The binder, a nanobody, covers a patch of helix and loop on a DUF4248 domain-containing protein from Parabacteroides. This surface brings together aromatic and aliphatic side chains, exposed backbone groups and the protein's C-terminal tail. All structures and binding effects described here come from computation, and none has been measured experimentally.

Target sequence: MEQKAFVIRAYGVGELAGLYNPHLSHRGAVMQLRRWINHHGILKEKLAALGYHPGIRCFTPKQVACIVEHLGEP

Starting nanobody: QVQLVETGGGLVQAGGSLRLSCAASGNISSNAVFGWYRQAPGKQRELVAAIKNEGLITYADSVQGRFTISRDNAKNAVYLQMNSLTPEDTAVYFCNAIQWDWSRGGELYQYWGQGTQVTVSS

Computed backbone of the complex, before any changes:
Amino acid sequence: MEQKAFVIRAYGVGELAGLYNPHLSHRGAVMQLRRWINHHGILKEKLAALGYHPGIRCFTPKQVACIVEHLGEP
Amino acid sequence: QVQLVETGGGLVQAGGSLRLSCAASGNISSNAVFGWYRQAPGKQRELVAAIKNEGLITYADSVQGRFTISRDNAKNAVYLQMNSLTPEDTAVYFCNAIQWDWSRGGELYQYWGQGTQVTVSS
């Protein structure tokens, strides 16, 4: 069985942040992903339309797809 | 197989500048994270700067505002412009690349260069 791409599914915020920044600590990776969301084009606004706010603990699959569209795969 | 080769190190007076280059060969994903790390004698290796792409950069606090990392995907190269150098910046600087291979179930691969010496005299 072969996986050919990064899987779009629900991810914990820390889980996804660690994939984007595996070289940082858990807390550092989360803070960095939040910084990128807040400053990268219209990503913050598109995620908010999908139910995102800074207090969420998990990204939905639609939110993950949106992140990947703007930041690329981890 | 990925190989990383650093160039641009050397001796410079305090207040001066250097530009480090890192040439990458092999299969590097456009999603890879490149980084510069440094290690001074008797200290642990520490992150200096990392870049996924132009809008996705991390700097260590100690170099923020003085160092600039950049990436040229067409050349498979990463650069570190170091300005306002102080003796505390003296270290061996290593290029690093980290990437996921999702085609192999999400394995993480990490590659290191051999390092280049930067010496800042007072």
């Amino acid at each position: 069985m072969e996986q050919k791409a990064f899987v779009i599914r629900a991810y914990g915020v820390g889980e996804l942040a660690g994939l984007y920044n595996p070289h940082l600590s858990h807390r550092g990776a989360v803070m960095q992903l939040r910084r990128w969301i807040n400053h990268h084009g219209i990503l913050k606004e598109k995620l908010a339309a999908l139910g995102y706010h800074p207090g969420i603990r998990c990204f939905t699959p639609k939110q993950v797809a949106c992140i990947v569209e703007h930041l690329g795969e981890p | 197989q990925v190989q990383l080769v650093e160039t641009g190190g050397g001796l410079v007076q305090a207040g001066g500048s250097l530009r480090l280059s890192c040439a990458a060969s092999g299969n590097i994903s456009s999603n890879a994270v490149f980084g510069w790390y440094r290690q001074a004698p008797g200290k642990q290796r520490e992150l200096v700067a990392a870049i996924k792409n132009e809008g996705l950069i991390t700097y260590a606090d100690s170099v923020q505002g003085r160092f600039t990392i950049s990436r040229d995907n067409a050349k498979n190269a990463v650069y570190l412009q170091m300005n306002s150098l102080t003796p505390e910046d003296t270290a061996v600087y290593f290029c690093n690349a980290i990437q996921w291979d999702w085609s192999r179930g999400g394995e993480l691969y990490q590659y290191w260069g051999q390092g280049t010496q930067v010496t800042v005299s007072s």

Residues are numbered sequentially along each chain, without an antibody numbering scheme. Every change is in the binder, and each candidate is compared with the reference, the best design up to that point.

In the starting design, the binder's CDR2 loop meets target Tyr20, His23, Gln32, Trp36, Leu71 and Glu73. CDR3 lies against target Ala5, Phe6, Leu19, Pro22, His23 and Pro74, while CDR1 touches target Glu73.

## Candidate 1: positions 52, 100 and 101

Changing lysine 52 to asparagine, tryptophan 100 to arginine and aspartate 101 to arginine is predicted to be very harmful. In the reference, binder Lys52 rests on target Tyr20 and hydrogen-bonds to the Glu73 backbone. Binder Trp100 engages target Leu19 and Pro74, while binder Asp101 has no steady partner. The candidate yields no reliable pose, and the three effects cannot be separated.

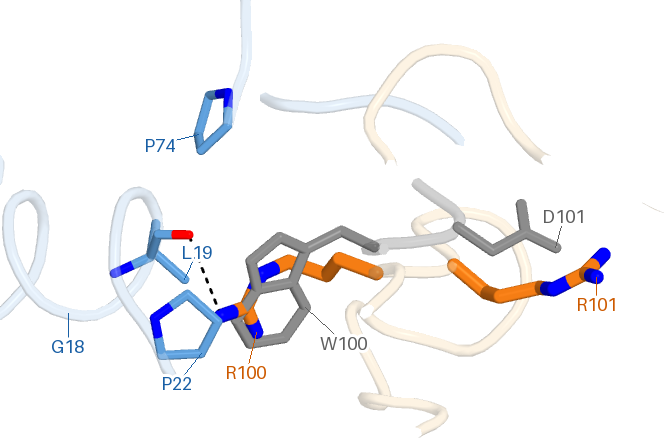
Tryptophan 100 to arginine and aspartate 101 to arginine, with old side chains in gray, new ones in orange and target Gly18, Leu19, Pro22 and Pro74 in blue. These views use one predicted model apiece and draw its polar contacts as dashes; a bond that most other predictions lack is treated as absent in the text.

## Candidate 2: position 101

On its own, aspartate 101 to arginine is also predicted to be very harmful, leaving the binder without a dependable placement. This CDR3 aspartate makes no lasting target contact, so contacts do not explain the result. Reversing its charge may disturb the loop that presents binder Trp100 and Trp102.

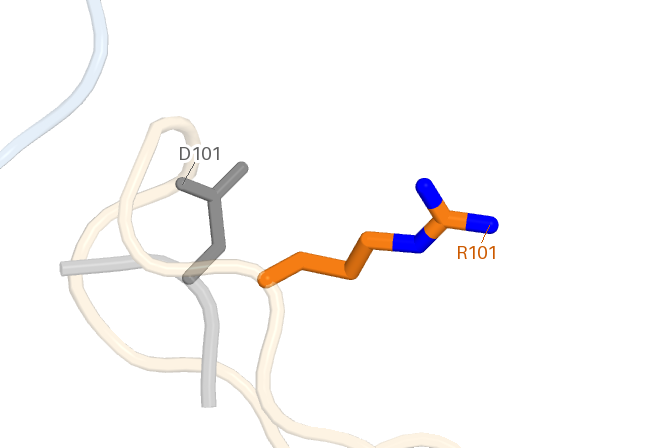
Aspartate 101 to arginine, with no target residue near enough to draw.

## Candidate 3: positions 31, 54 and 100

Asparagine 31 to isoleucine, glutamate 54 to proline and tryptophan 100 to arginine are together predicted to be strongly harmful. Binder Asn31 originally touches target Glu73, binder Glu54 has no regular partner, and binder Trp100 covers target Leu19 and Pro74. No credible complex emerges to show which change matters.

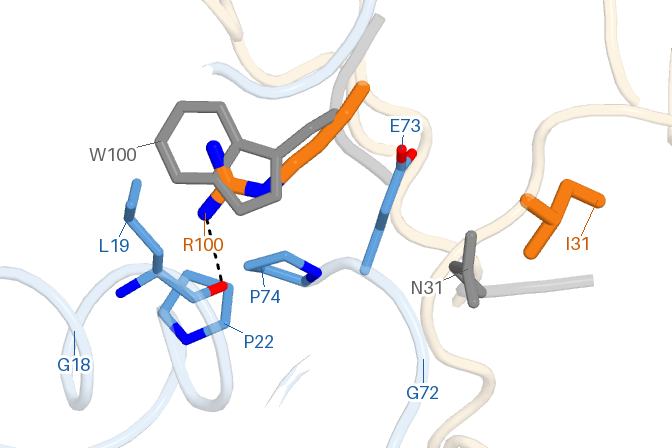
Tryptophan 100 to arginine and asparagine 31 to isoleucine, with target Leu19, Pro22, Glu73 and Pro74.

## Candidate 4: positions 34, 100 and 108

A very harmful effect is predicted for phenylalanine 34 to methionine, tryptophan 100 to arginine and leucine 108 to glutamine. Binder position 34 has no steady target contact in either form. Binder Arg100 still lies on target Leu19 but loses the backbone hydrogen bond and the Pro74 contact, and binder Gln108 only grazes target Pro22, where leucine packed. Thinner CDR3 packing may contribute.

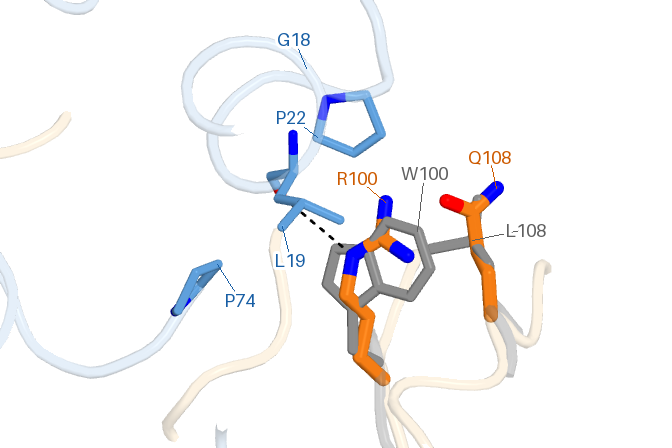
Tryptophan 100 to arginine and leucine 108 to glutamine, with target Gly18, Leu19, Pro22 and Pro74.

## Candidate 5: positions 52, 54 and 108

Combining lysine 52 to asparagine, glutamate 54 to proline and leucine 108 to glutamine is predicted to be helpful, and this candidate becomes the reference. Binder Asn52 trades lysine's contacts for a hydrogen bond to the target Tyr20 backbone. Binder Pro54 settles against target Gly72, Glu73 and Pro74, which glutamate did not steadily reach, while binder Gln108 merely brushes target Pro22.

The pose shifts. Binder Val33 gains target Pro22 and His23, and binder Tyr37 also reaches His23. Binder Asn31 leaves target Glu73, and binder Trp100 loses target Pro74 and its hydrogen bond to Leu19. A more compact, less charged CDR2 may fit the target's tail better, although no single change can take the credit.

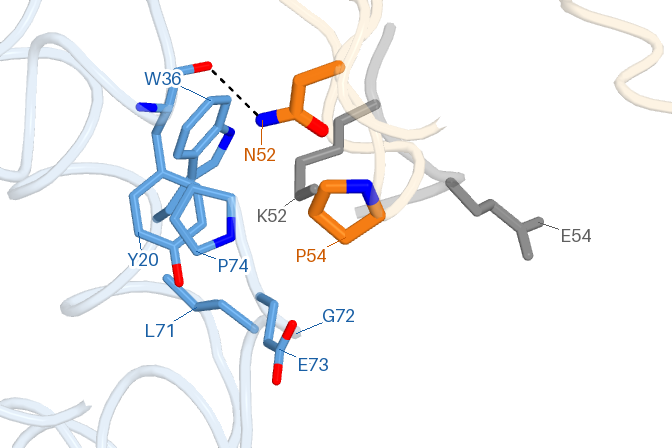
Lysine 52 to asparagine and glutamate 54 to proline, with target Tyr20, Gly72, Glu73 and Pro74.

## Candidate 6: position 54

Proline 54 to phenylalanine is predicted to be severely harmful. The proline fits against target Gly72, Glu73 and Pro74, whereas the variant has no trustworthy pose. Phenylalanine probably takes too much room, and it also lacks the ring closure through which proline restrains the backbone.

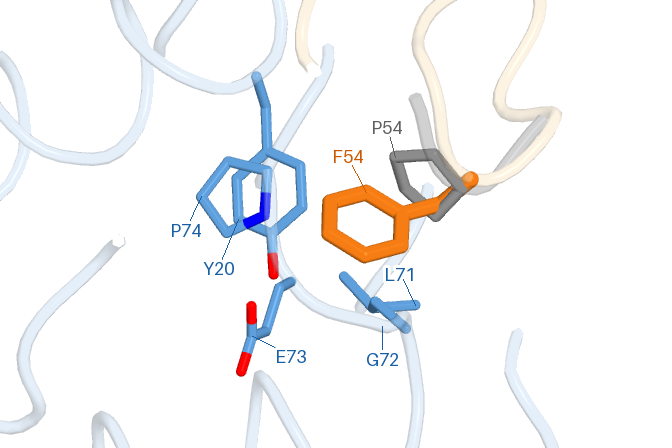
Proline 54 to phenylalanine, with the variant laid onto the reference pose beside target Tyr20, Gly72, Glu73 and Pro74.

## Candidate 7: position 100

Made alone, tryptophan 100 to arginine is predicted to be helpful and is carried into the new reference. Tryptophan contacts target Gly18, Leu19 and Pro22, but arginine keeps only Leu19, so the contacts do not account for the gain. Its aliphatic stem can cover the leucine while its charged tip stays hydrated. Candidates 1, 3 and 4 carried this change with other partners on the starting design, suggesting that its value depends on context.

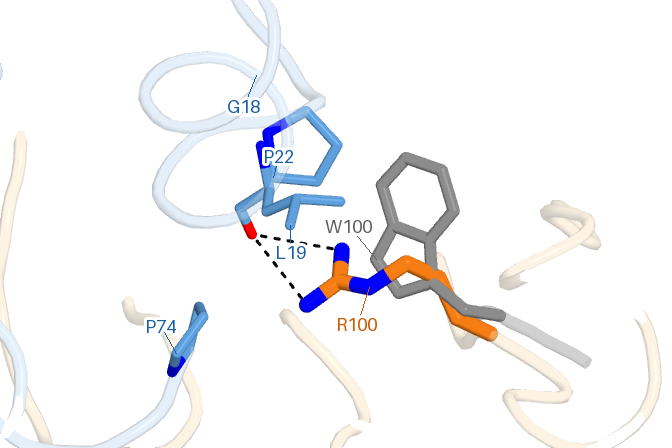
Tryptophan 100 to arginine, with target Gly18, Leu19, Pro22 and Pro74.

## Candidate 8: position 33

The change from valine 33 to phenylalanine, in CDR1, is predicted to be harmful. Valine touches target Pro22 and His23, while phenylalanine keeps Pro22 and exchanges His23 for Pro74. Nearby, binder Tyr37 switches from packing to hydrogen bonding with target His23, binder Ala50 gains that histidine, and binder Leu47 meets target Leu24. These additions apparently do not make up for valine's fit.

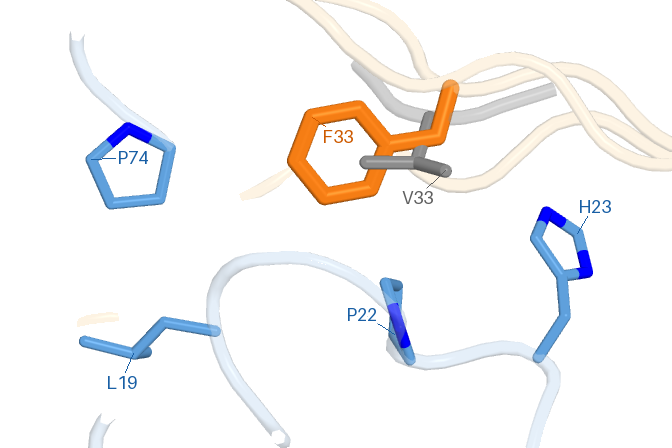
Valine 33 to phenylalanine, with target Leu19, Pro22, His23 and Pro74.

## Candidate 9: position 53

Asparagine 53 to histidine is predicted to be harmless but brings no gain, so asparagine stays. Its hydrogen bond to the target Glu73 backbone gives way to glancing contact with Glu73 and Pro74. That bond therefore seems dispensable.

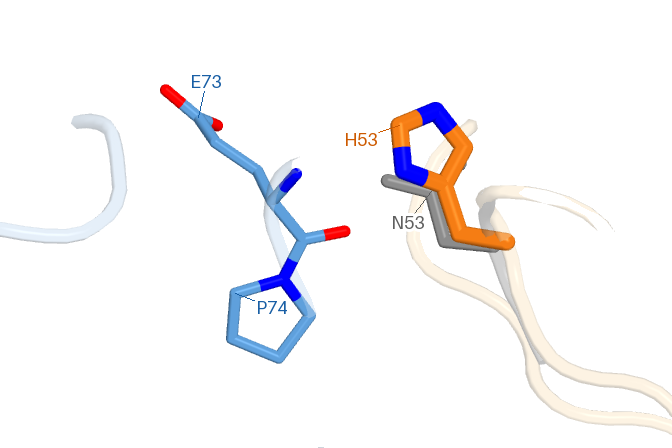
Asparagine 53 to histidine, with target Glu73 and Pro74.

## Candidate 10: position 58

For threonine 58 to glutamate, the predicted effect is very harmful. This CDR2 threonine hydrogen-bonds to target Asn21 and Gln32 and packs against Leu24, but with glutamate no convincing pose is found. A longer, charged side chain may be hard to accommodate where a short hydroxyl-bearing one fits.

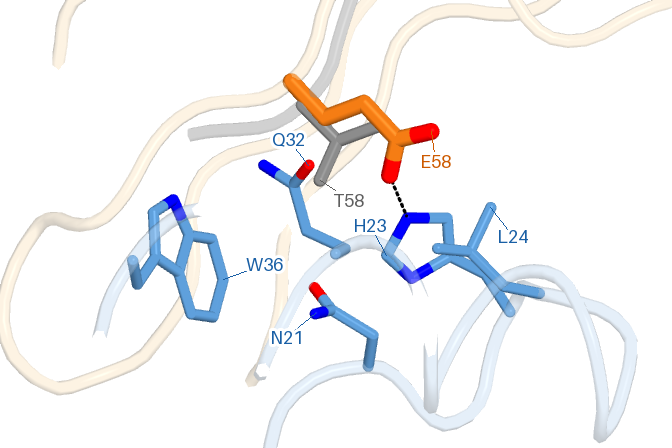
Threonine 58 to glutamate, with target Asn21, His23, Leu24, Gln32 and Trp36.

## Candidate 11: positions 30, 57 and 108

Serine 30 to histidine, isoleucine 57 to tyrosine and glutamine 108 to tyrosine are jointly predicted to be highly harmful. Binder His30 grazes target Ala5, where serine had no steady partner. Binder Tyr57 hydrogen-bonds through its backbone to target Trp36, replacing faint contacts with Gln32 and Trp36. Binder Tyr108 loses the light touch on target Pro22, and binder Ala50 gains target His23. These modest differences do not explain so large a decline.

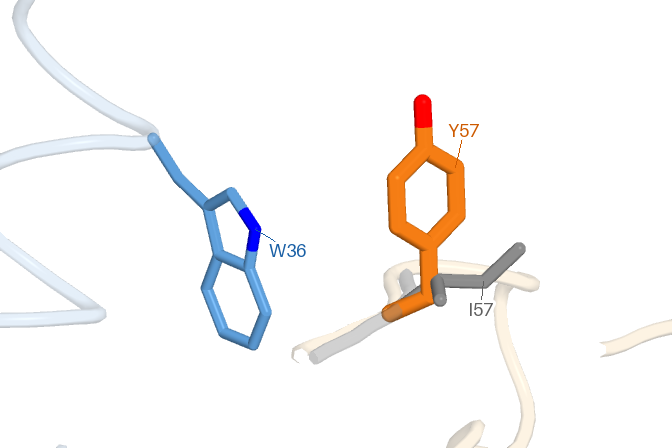
Isoleucine 57 to tyrosine, with target Trp36.

## Candidate 12: position 103

Replacing serine 103 with glycine is predicted to be harmless, with no advantage, and the reference stands. Serine skims target Gln3, and glycine skims Glu2 and Lys4. This part of CDR3 seems only loosely engaged with the target's N-terminus.

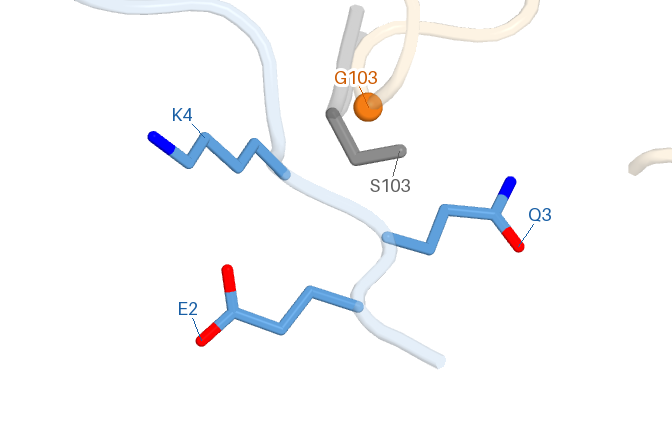
Serine 103 to glycine, with target Glu2, Gln3 and Lys4.

## Candidate 13: position 52

Asparagine 52 to glycine is predicted to be very harmful. The hydrogen bond to the target Tyr20 backbone disappears, and binder Pro54 loses target Glu73. Binder Val33 and Tyr37 form hydrogen bonds to target His23, the latter in place of packing, and binder Ala50 also reaches it, without rescuing the design. The asparagine probably anchors CDR2, which glycine may also make more flexible.

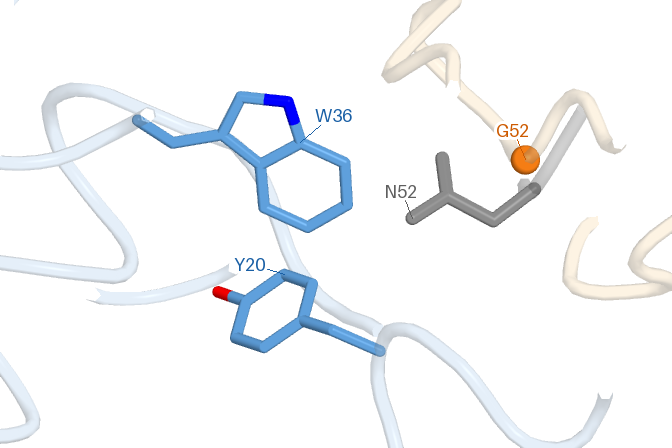
Asparagine 52 to glycine, with target Tyr20 and Trp36.

## Candidate 14: position 56

A strongly harmful outcome is predicted for leucine 56 to arginine. The leucine nestles among target Tyr20, Trp36 and Leu71, and the variant cannot be placed with confidence. Burying a charge in this hydrophobic cluster is likely to be costly.

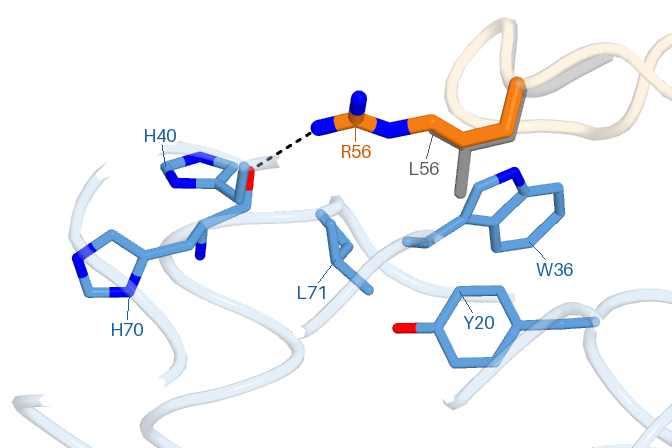
Leucine 56 to arginine, with target Tyr20, Trp36, His40, His70 and Leu71.

## Candidate 15: position 33

Valine 33 to leucine is predicted to be harmful. Leucine retains target Pro22 but loses His23, although binder Ala50 picks up that histidine and binder Arg100 gains a hydrogen bond to the target Pro74 backbone. As with phenylalanine, the larger side chain seems less able than valine to sit against both Pro22 and His23.

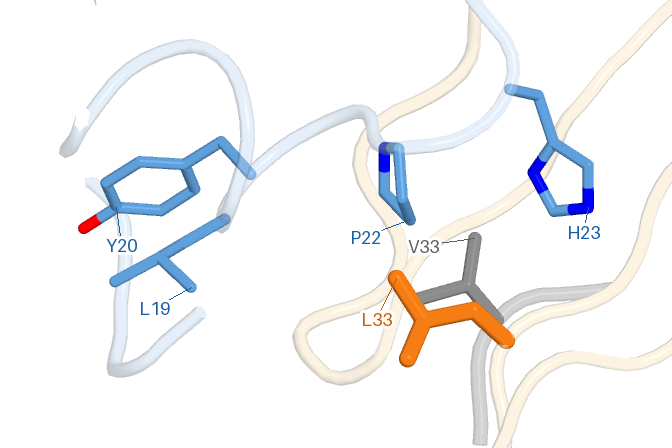
Valine 33 to leucine, with target Leu19, Tyr20, Pro22 and His23.

## Candidate 16: position 31

In CDR1, asparagine 31 to isoleucine is predicted to be helpful and joins the reference. Asparagine only brushes target Pro74, and isoleucine has no steady contact, so any benefit is probably indirect. Binder Ala50 gains target His23 and binder Pro54 gains target Tyr20. Meanwhile, binder Tyr37 and Asn96 lose target His23, and binder Thr58 loses its bond to target Asn21. This mixed exchange offers no clear explanation.

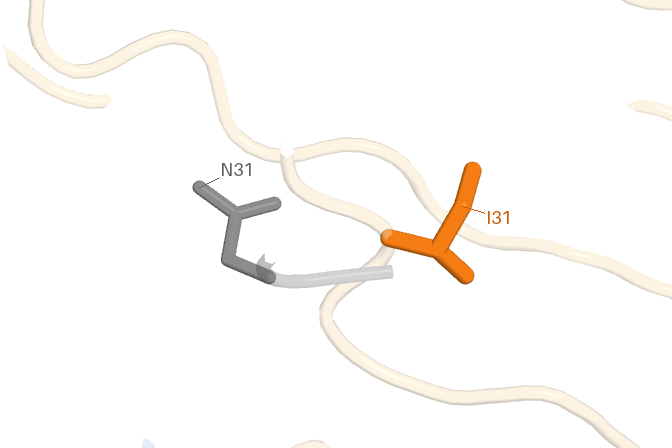
Asparagine 31 to isoleucine, with the old binder laid onto the new pose and no target residue near enough to draw.

## Candidate 17: positions 33, 52 and 56

Together, valine 33 to alanine, asparagine 52 to serine and leucine 56 to aspartate are predicted to be severely harmful. The original residues respectively cover target Pro22 and His23, bond to the Tyr20 backbone, and fill the Tyr20, Trp36 and Leu71 cluster. No reliable pose remains. A charge at binder position 56 is a plausible cause, as in candidate 14, but shortening the other two side chains could also matter.

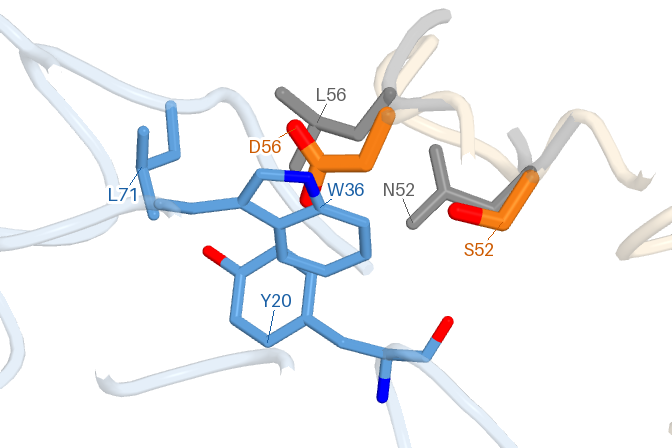
Leucine 56 to aspartate and asparagine 52 to serine, with the variant laid onto the reference pose beside target Tyr20, Trp36 and Leu71.

## Candidate 18: positions 33, 54 and 105

The set of valine 33 to tyrosine, proline 54 to isoleucine and glycine 105 to asparagine is predicted to be very harmful. In the reference, binder Val33 meets target Pro22 and His23, binder Pro54 meets target Tyr20 and the tail, and binder Gly105 skims target Glu2 and Gln3. The candidate's placement is uncertain. Crowding at positions 33 and 54 would agree with the earlier single changes, though neither is isolated here.

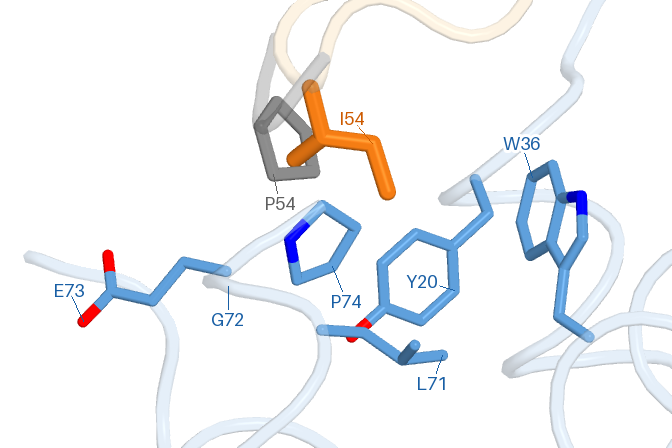
Proline 54 to isoleucine, with target Tyr20, Gly72, Glu73 and Pro74.

## Candidate 19: positions 57, 100 and 108

Isoleucine 57 to histidine, arginine 100 to tryptophan and glutamine 108 to threonine are predicted to be harmful in combination. Binder His57 turns a faint contact with target Trp36 into a hydrogen bond from its own backbone. Binder Trp100 keeps target Leu19 and adds Pro22, but lacks the bond that arginine now makes to the Leu19 backbone. Binder Thr108 loses light contacts with target Gly18 and Pro22.

Elsewhere, binder Ala32 gains target Pro22 and binder Thr58 gains target Trp36, while binder Asn53 loses its bond to target Glu73 and binder Trp102 leaves target Ala5 and Phe6. The outcome agrees with a preference for arginine at position 100 without isolating it.

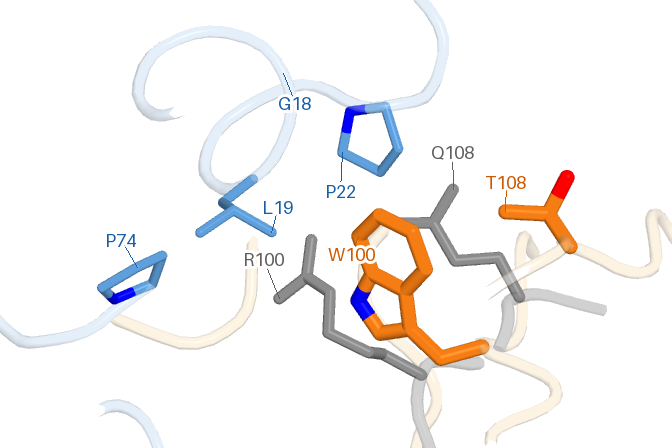
Arginine 100 to tryptophan and glutamine 108 to threonine, with target Gly18, Leu19, Pro22 and Pro74.

## Final design and target preferences

Candidate 16 is the best design overall, predicted to be far better than the start and modelled with a confident interface. It carries asparagine 31 to isoleucine, lysine 52 to asparagine, glutamate 54 to proline, tryptophan 100 to arginine and leucine 108 to glutamine.

Final sequence: QVQLVETGGGLVQAGGSLRLSCAASGNISSIAVFGWYRQAPGKQRELVAAINNPGLITYADSVQGRFTISRDNAKNAVYLQMNSLTPEDTAVYFCNAIQRDWSRGGEQYQYWGQGTQVTVSS

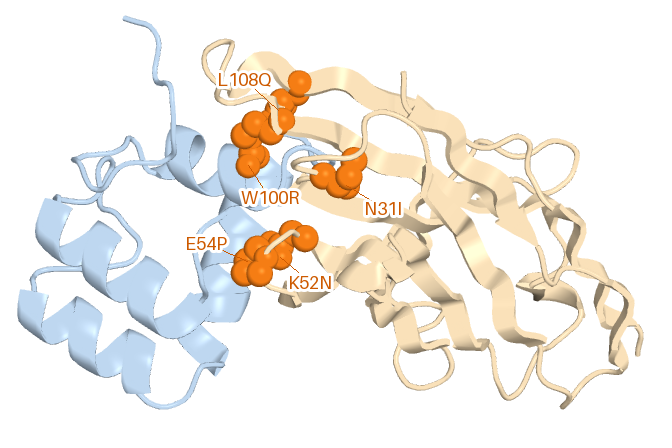
The final complex, with the target in pale blue, the binder in pale orange and side chains that differ from the start as orange spheres.

The predictions favor a compact CDR2, with asparagine at 52 bonding to the target Tyr20 backbone, proline at 54 against target Tyr20 and Gly72 to Pro74, and hydrophobic leucine at 56 among target Tyr20, Trp36 and Leu71. Target Pro22 and His23 suit a small branched valine at binder position 33, supported by binder Leu47, Ala50 and Ile98, which are never varied.

In this pose, arginine is favored at binder position 100, against target Leu19. Binder Trp102, also untested, spans target Leu19 and Gln3 to Phe6. Isoleucine is preferred at binder position 31 despite having no steady contact, while positions 53 and 103 each tolerate the one substitution tried.

The predictions argue against larger side chains at binder positions 33 and 54, glycine at 52, charge at 56, glutamate at 58 and, at least in the starting design, arginine at 101. Overall, they favor close-fitting side chains and a hydrogen bond to the target Tyr20 backbone over added bulk.